Designing a nanobody against a bacterial addiction module antitoxin

The target, a bacterial addiction module antitoxin or possibly one domain of it: MAKYKITVTKTAEKTLFRLPKEIIPKIIAAIQALADNPYPSGCRKLSGHENIFRIRVQTYRIIYEVVKDTIEIIVLKVGHRKDVYR

The starting nanobody: EVQLVESGGGLVQPGGSLRLSCAASGRTSNPVLIGWYRQAPGKGRELVAGIFEIFSSTGYADSVKGRFTISRDNAKNTLYLQMNSLRPEDTAVYYCAFQYDDPDGDDSESYDYWGQGTLVTVSS

Predicted starting complex, target first:
């Protein structure tokens, strides 16, 4: 089974460095798991977008795009649920 | 089962340089994050520099970009932080960390390994 290549945008990377130290490894682990399964249980497609999805880690959200043609996942945004959709 | 020992901290003047070392031993394979954190008095620990193996990248906090460089010598199993152009606000205890995924999915336990910390004081 092919693994997806993970790319993290500069915006998402900056947020990682601002997260509480207890959450950082959980966010990274959730992102890492997308390489094996881009559609984990509980993921949701964002309305108005065909290839953009959201997963949850506690009160945080990871917004990512799945590019099937290149077998790539682009992590677009990471943030607290109250902030991440703006 | 990972043991981490930091060294290289000390007193340095603004504009100076230090190189921190973190000797790792034990079962060190497959961390989700290898990094340097720092903790200034009265503040929480913040991630300063990290190696994200799954992303094949390194990253830095905005406050240290261009001044700090994280590196790893796999042969010596040692993590480094080269700190240049040091400022008084860089004064903190610096910790190396090897952080792992919880294989059982139980969030009640920590799979993070930390060193004892090494003090960096930047003062004129």
């Amino acid at each position: 089974m092919a693994k997806y290549k993970i790319t993290v945008t500069k915006t998402a990377e900056k947020t990682l460095f601002r997260l509480p130290k207890e959450i950082i490894p959980k966010i990274i682990a959730a992102i890492q798991a997308l390489a094996d399964n881009p559609y984990p249980s509980g993921c949701r497609k964002l309305s108005g977008h065909e290839n953009i999805f959201r997963i949850r880690v506690q009160t945080y959200r990871i917004i990512y795009e799945v590019v099937k043609d290149t077998i790539e996942i682009i992590v677009l945004k990471v943030g607290h649920r109250k902030d991440v959709y703006r | 089962e990972v043991q981490l020992v930091e060294s290289g901290g000390g007193l340095v003047q603004p504009g100076g340089s230090l190189r921190l070392s973190c000797a790792a031993s034990g079962r060190t394979s497959n961390p989700v994050l290898i990094g340097w954190y720092r903790q200034a008095p009265g503040k929480g620990r913040e991630l300063v520099a990290g190696i994200f193996e799954i992303f094949s990248s390194t990253g830095y906090a905005d406050s240290v970009k261009g001044r700090f460089t994280i590196s790893r010598d796999n042969a010596k199993n040692t993590l480094y932080l080269q700190m240049n152009s040091l400022r008084p606000e860089d004064t903190a205890v610096y910790y190396c960390a090897f952080q792992y995924d919880d294989p059982d999915g139980d969030d009640s336990e920590s799979y993070d390994y930390w060193g004892q910390g090494t003090l960096v004081t930047v003062s004129s």

The site is mostly helical. The target's Phe17, Ile24, Pro25, Ile28, Ala29 and Ile31 form a nonpolar surface, extended by Ile6 and Val8 on a strand and accompanied by polar Glu13, Lys21 and Gln32. The nanobody meets it with its three CDR loops and part of its framework. Numbering is sequential along each chain, without an antibody scheme.

All structures and binding outcomes here are computed from models, and none is measured. Each step alters the binder and is compared with the incumbent, the best design so far, initially the starting nanobody.

1. Q: The binder's Gly50, in CDR2, grazes the target's Phe17, and Gly59 grazes Glu13 and Phe17. With glycine 50 to arginine and glycine 59 to isoleucine, is predicted binding worse than the incumbent's? A: Yes, it is worse. The model cannot place the variant reliably, so no new contacts can be read. Glycine has no side chain, and these positions may lack room for one.

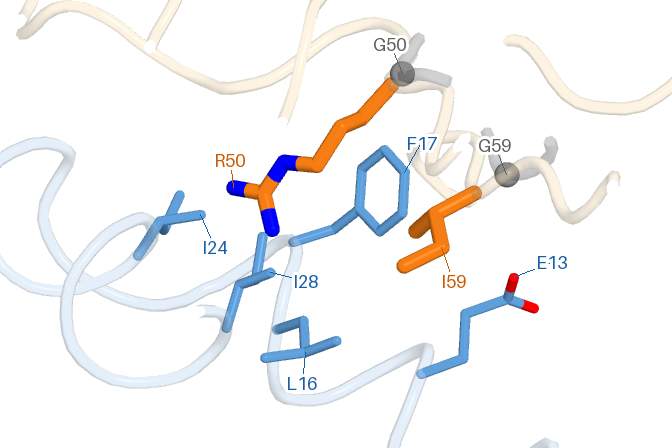
Glycine 50 to arginine and glycine 59 to isoleucine near Glu13 and Phe17, with old side chains gray, new ones orange and target residues blue. Only one of the repeated predictions is pictured each time, with dashes for its possible hydrogen bonds; the text counts only contacts that most of the models share.

2. Q: CDR2's Phe55 rests against the target's Ile6, Val8 and Ile31. Suppose phenylalanine 55 to alanine joins glycine 50 to aspartate and glycine 59 to aspartate, both beside the target's Phe17. Would this be a poorer binder? A: Yes, a poorer one is predicted, with no dependable docking. Losing the ring and putting charges by a nonpolar surface could each be costly.

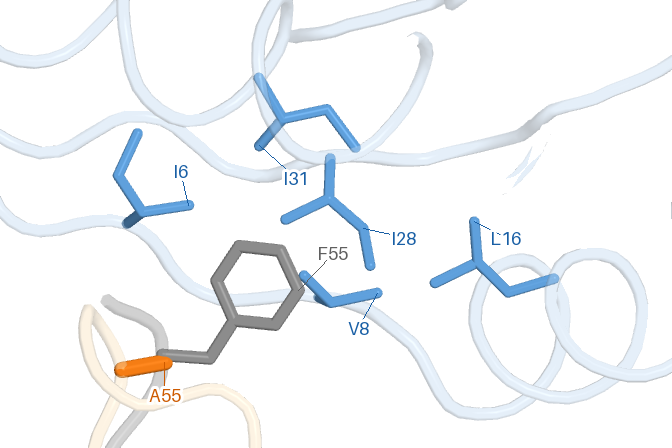
Phenylalanine 55 to alanine, with the target's Ile6, Val8 and Ile31.

3. Q: Asp112, in CDR3, brushes the target's Pro25, as Gly59 does Glu13 and Phe17. Would glycine 59 to phenylalanine with aspartate 112 to tyrosine be preferred over the incumbent? A: No, the incumbent is predicted to bind better. The variant's placement is uncertain, and either ring might crowd its surroundings.

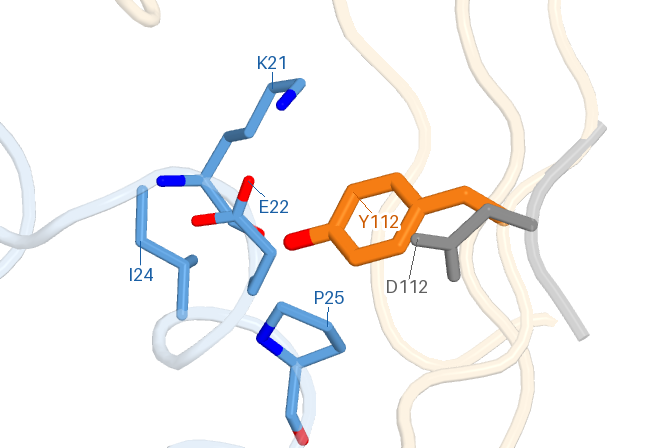
Aspartate 112 to tyrosine, with the target's Lys21 and Pro25.

4. Q: What does phenylalanine 55 to valine, at the target's Ile6, Val8 and Ile31, do together with glycine 59 to methionine, at the edge of Glu13 and Phe17? A: The pair impairs predicted binding and leaves no clear arrangement. Valine is nonpolar, but may be too short to span the patch that the ring covers.

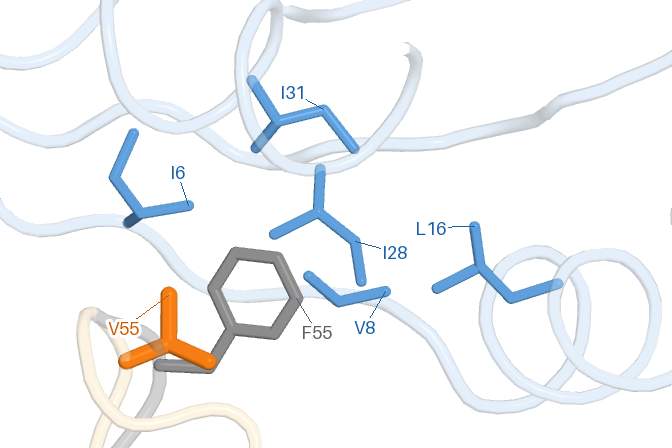
Phenylalanine 55 to valine, facing the target's Ile6, Val8 and Ile31.

5. Q: Pro31, in CDR1, has no lasting target contact, while CDR2's Phe52 lies on the target's Phe17 and Ile28. Is the variant with proline 31 to alanine and phenylalanine 52 to leucine a worse binder? A: Yes, it is predicted to be worse, and its position is unresolved. Proline can shape a loop without touching the target, but the two effects cannot be separated.

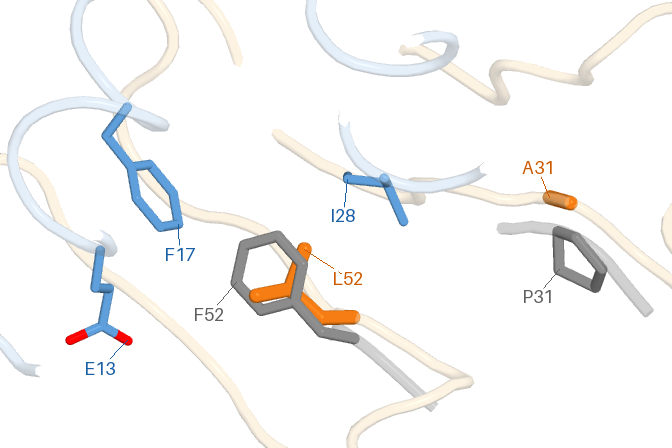
Phenylalanine 52 to leucine and proline 31 to alanine, with the target's Phe17 and Ile28.

6. Q: The binder's Leu33, Ile54 and Gln99 contact the target's Ile28, Gln32 and Pro25, respectively. Suppose we make leucine 33 to phenylalanine, isoleucine 54 to serine and glutamine 99 to phenylalanine. Would binding suffer? A: Yes, in the prediction, which yields no trustworthy complex. The rings may fit badly, or serine may offer too little nonpolar surface.

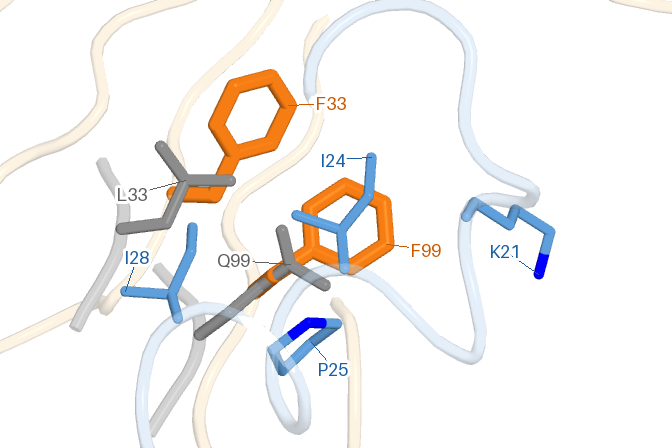
Glutamine 99 to phenylalanine and leucine 33 to phenylalanine, near the target's Pro25 and Ile28.

7. Q: Take glycine 50 to tyrosine beside the target's Phe17, phenylalanine 55 to isoleucine at its Ile6, Val8 and Ile31, and aspartate 107 to proline at a CDR3 position without steady contact. Would this variant be preferred? A: No, the model favors the incumbent and cannot settle on a fit. Crowding, lost ring contact and a stiffened loop are all possible causes.

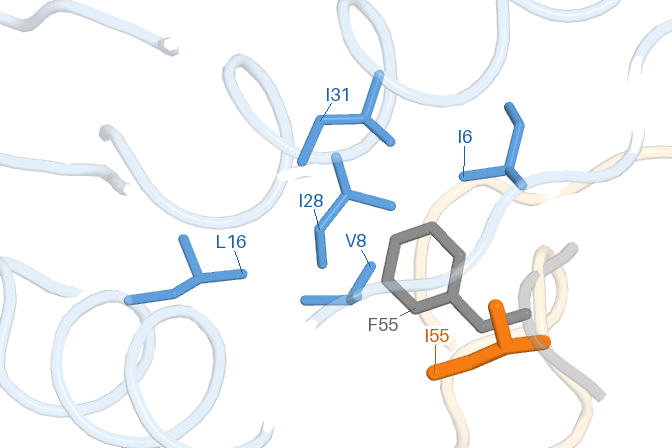
Phenylalanine 55 to isoleucine, with the target's Ile6, Val8 and Ile31.

8. Q: CDR1's Val32 sits on the target's Pro25 and Ile28, and Phe55 on its Ile6, Val8 and Ile31. What follows from valine 32 to threonine with phenylalanine 55 to threonine? A: Predicted binding is impaired, with no reliable geometry. Both substitutions bring hydroxyls to nonpolar patches, where they probably lack hydrogen-bond partners.

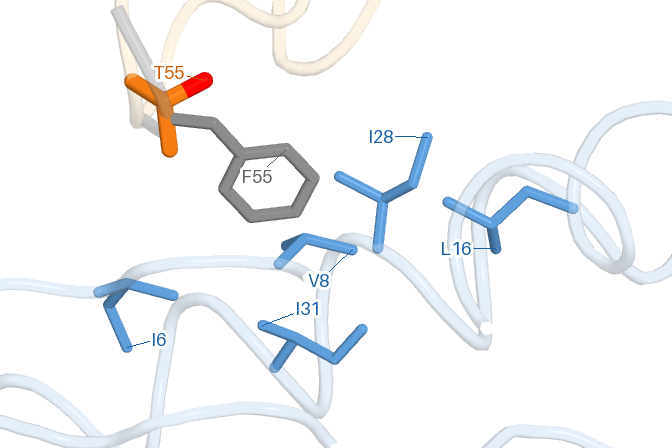
Phenylalanine 55 to threonine, beside the target's Val8 and Ile31.

9. Q: Leu33 touches the target's Ile28, Phe52 its Phe17 and Ile28, and Ile54 its Gln32. Do leucine 33 to phenylalanine, phenylalanine 52 to leucine and isoleucine 54 to valine make a worse binder? A: Yes, by prediction, and the docking is uncertain. All three stay hydrophobic, which suggests that shape matters too.

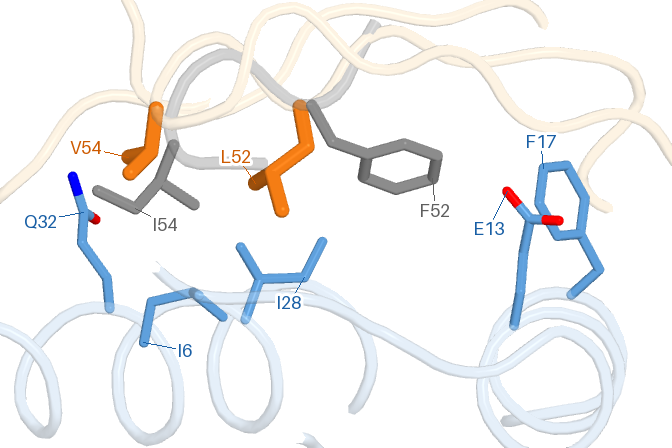
Phenylalanine 52 to leucine and isoleucine 54 to valine, with the target's Phe17, Ile28 and Gln32.

10. Q: Suppose we combine glycine 50 to leucine by the target's Phe17, isoleucine 54 to valine at its Gln32, and aspartate 107 to glycine, which has no steady contact to lose. Would the binder be poorer? A: Yes, it is expected to be poorer, with no convincing placement. Position 50 has now fared badly with charged, aromatic and aliphatic residues, hinting at limited space, though it is never changed alone.

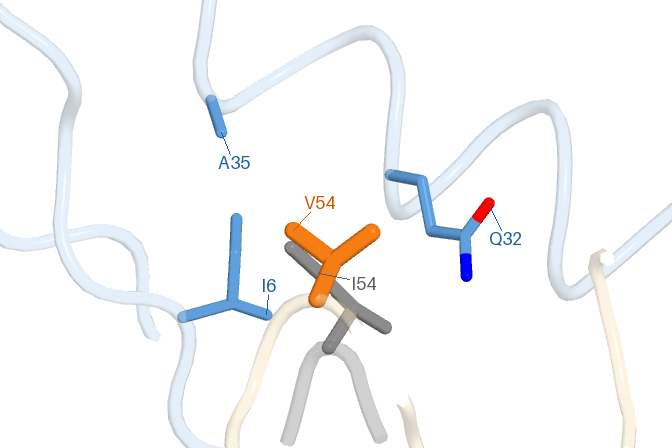
Isoleucine 54 to valine, near the target's Gln32.

11. Q: Gly50 skims the target's Phe17, and Phe52 presses on Phe17 and Ile28. Would glycine 50 to aspartate with phenylalanine 52 to tyrosine be preferred? A: No, the incumbent keeps its predicted advantage, and the variant's orientation is unclear. Burying a carboxylate or a hydroxyl here may cost more than it returns.

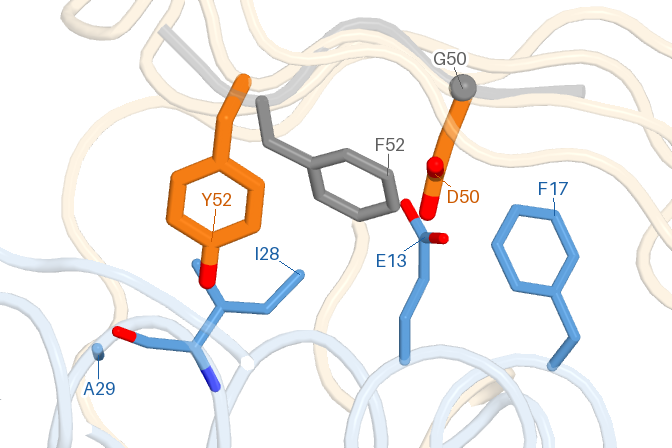
Phenylalanine 52 to tyrosine and glycine 50 to aspartate, with the target's Phe17 and Ile28.

12. Q: What is the effect of phenylalanine 52 to asparagine, against the target's Phe17 and Ile28, with aspartate 107 to threonine, away from steady contact? A: They weaken predicted binding, and no well-defined complex emerges. A small polar amide is probably a poor partner for those two hydrophobic side chains.

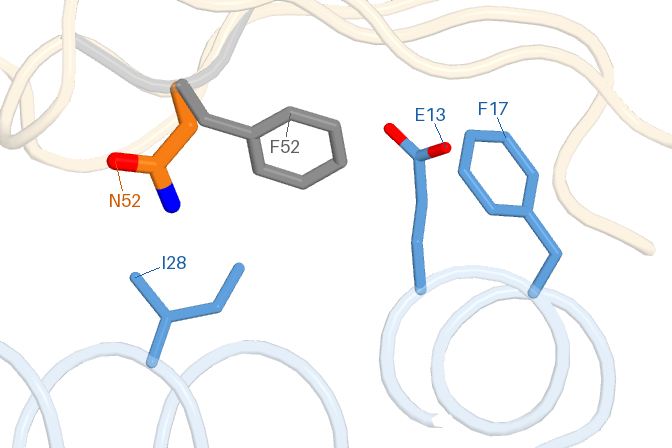
Phenylalanine 52 to asparagine, facing the target's Phe17 and Ile28.

13. Q: Phe55 covers the target's Ile6, Val8 and Ile31, while Asp107 holds no regular contact. Is phenylalanine 55 to isoleucine with aspartate 107 to glutamate worse than the incumbent? A: Yes, the prediction is worse, without a dependable fit. Since the change at 107 is mild, suspicion falls on the lost ring.

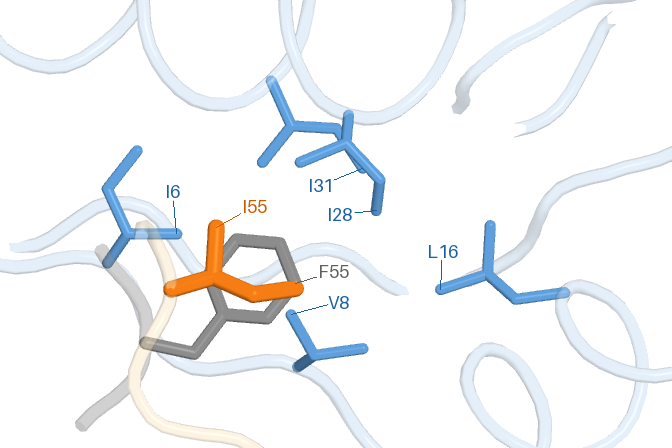
Phenylalanine 55 to isoleucine, among the target's Ile6, Val8, Ile28 and Ile31.

14. Q: Suppose phenylalanine 52 to leucine, at the target's Phe17 and Ile28, comes with isoleucine 54 to phenylalanine, at its Gln32. Would this be a poorer binder? A: Yes, a poorer one in the model, which cannot position it securely. A ring at 54 may be too bulky, but this pair does not isolate it.

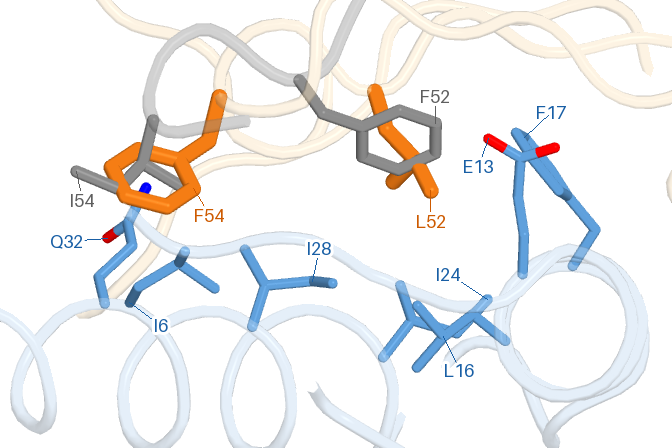
Phenylalanine 52 to leucine and isoleucine 54 to phenylalanine, with the target's Phe17, Ile28 and Gln32.

15. Q: Leu33 meets the target's Ile28, Phe52 meets Phe17 and Ile28, and Gly59 grazes Glu13 and Phe17. Would leucine 33 to isoleucine, phenylalanine 52 to leucine and glycine 59 to arginine be preferred? A: No, the incumbent is predicted to bind better, and the variant's docking is unresolved. Arginine could in principle pair with Glu13, yet every variant replacing Gly59 has lost, so small size may matter more.

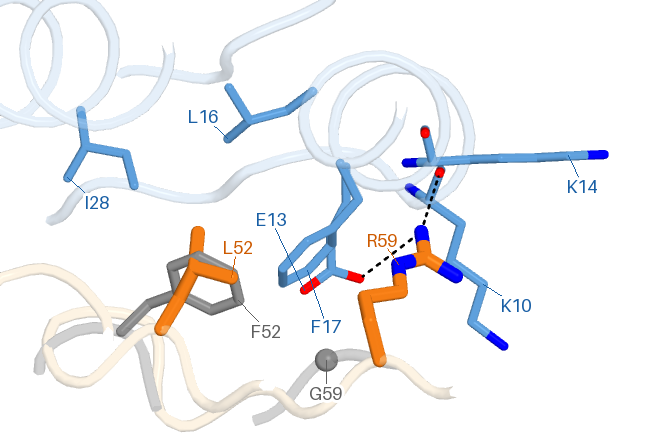
Phenylalanine 52 to leucine and glycine 59 to arginine, near the target's Glu13 and Phe17.

16. Q: Phe52 lies on the target's Phe17 and Ile28, while CDR3's Gln99 and Asp101 touch Pro25 and Ala29, respectively. What do phenylalanine 52 to leucine, glutamine 99 to leucine and aspartate 101 to tyrosine do? A: They greatly enhance predicted binding, and all three pass into the new incumbent. Leu52 keeps both contacts and adds the target's Leu16, Leu99 lies against Lys21, and Tyr101 spreads over Pro25, Lys26 and Ala29. The binder's Leu33 shifts from Ile28 to Phe17 and Ile24, and its Ser57 gains a hydrogen bond to Glu13. In the framework, Arg45 leaves the target's Lys21, and Leu47 leaves Ile24. Leucine and tyrosine probably suit the proline ring and the lysines' hydrocarbon stems better than glutamine and aspartate. Leu52 also appeared in losing variants, so its value may depend on its partners, and no single substitution earns the credit.

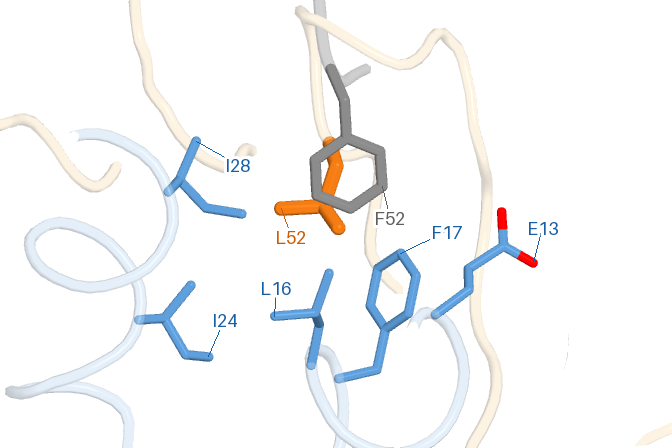
Phenylalanine 52 to leucine, with the target's Leu16, Phe17 and Ile28.

17. Q: Leu33 now contacts the target's Phe17 and Ile24, Leu52 contacts Leu16, Phe17 and Ile28, and Ser57 hydrogen-bonds to Glu13. Is the variant with leucine 33 to tyrosine, leucine 52 to glycine and serine 57 to phenylalanine worse? A: Yes, it is predicted to be far worse, with no credible placement, so the incumbent stays. Glycine removes a central side chain, phenylalanine cannot make serine's hydrogen bond, and tyrosine may crowd position 33. Any of these could contribute.

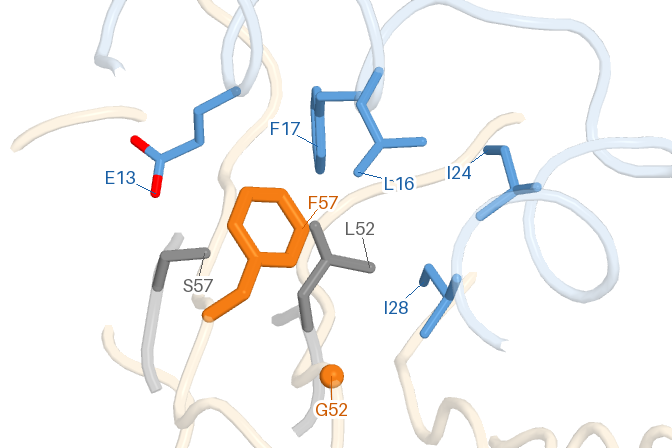
Serine 57 to phenylalanine and leucine 52 to glycine, with the target's Glu13, Leu16, Phe17 and Ile28.

18. Q: Ile54 rests on the target's Gln32, and CDR3's Glu109 just reaches its Lys26. Suppose we make isoleucine 54 to leucine and glutamate 109 to arginine. Would the binder be poorer? A: No, a better one is predicted, and both substitutions are kept. Leu54 retains Gln32 and also reaches Ile28, perhaps because it branches farther from the backbone. Arg109 still only skims Lys26, now with a like charge, so its contacts offer no explanation for the gain.

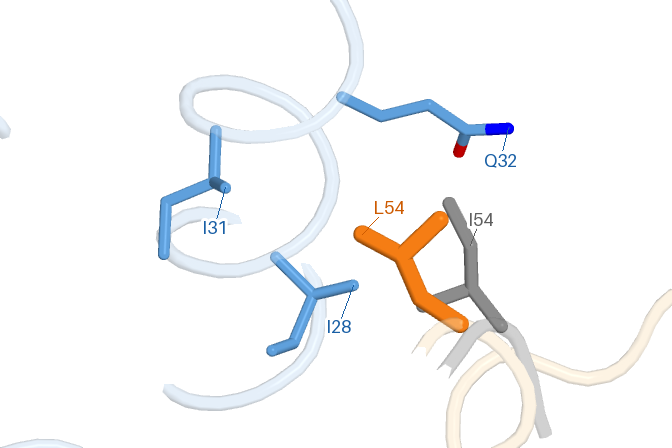
Isoleucine 54 to leucine, with the target's Ile28 and Gln32.

19. Q: Neither CDR2's Glu53 nor CDR3's Asp107 touches the target steadily. Would glutamate 53 to proline with aspartate 107 to glycine be preferred? A: Yes, it is predicted to bind better and becomes the incumbent. Neither new residue makes steady contact, and Leu54 loses the target's Ile28, so the contacts do not explain the result. Loop shape might, since proline restricts a backbone and glycine frees it. Gly107 also featured in the losing step 10, so it is no guarantee.

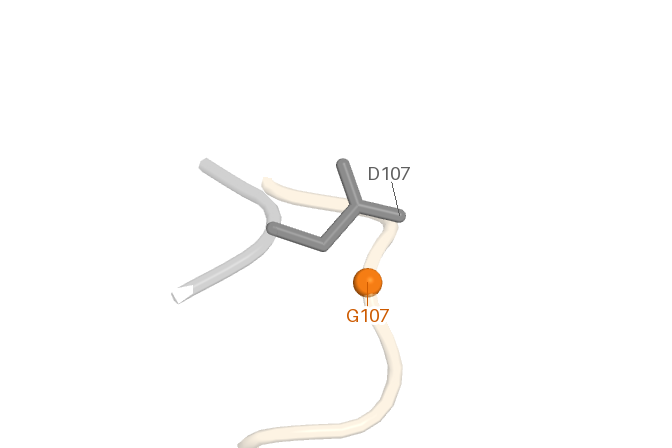
Aspartate 107 to glycine, with no target residue close enough to be drawn.

The best design overall carries the substitutions of steps 16, 18 and 19: EVQLVESGGGLVQPGGSLRLSCAASGRTSNPVLIGWYRQAPGKGRELVAGILPLFSSTGYADSVKGRFTISRDNAKNTLYLQMNSLRPEDTAVYYCAFLYYDPDGDGSRSYDYWGQGTLVTVSS

It is predicted to bind far better than the starting nanobody, and its interface is modelled with confidence.

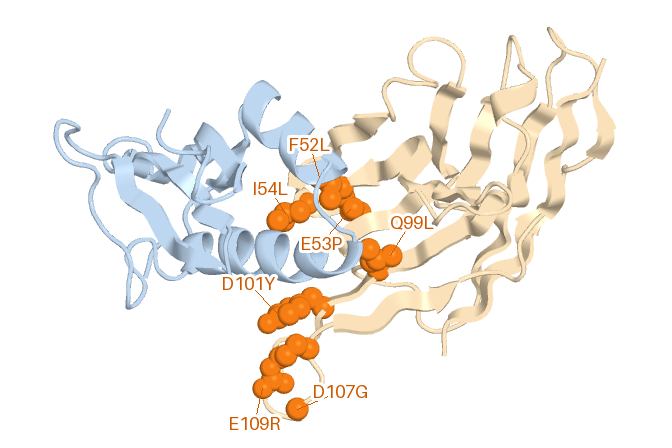
The final complex, with the target pale blue, the binder pale orange and side chains that differ from the start as orange spheres.

What does this target want from a binder? The predictions favor closely fitting nonpolar side chains at the center. The binder's Leu52 covers the target's Leu16, Phe17 and Ile28, and Phe55 spans Val8, Leu16, Ile28 and Ile31. Around them, Val32 meets Pro25 and Ile28, Leu33 meets Ile24, Leu47 meets Phe17, and Leu54 meets Gln32. In CDR3, the predictions favor leucine at 99 with tyrosine at 101, together covering the target's Lys21, Pro25, Lys26 and Ala29, while the framework's Tyr37 and Trp114 also lie against Lys21.

At the rim, the favored design offers polar partners: Ser57 hydrogen-bonds to the target's Glu13, and Asp62 and Asp112 form salt bridges with its Arg18 and Lys21, respectively. The predictions disfavor variants that add side chains at 50 or 59, shrink Phe55, put a ring at 33, or place a polar residue or glycine at 52. Because every step combines substitutions, these preferences are inferred from combinations and remain to be tested singly.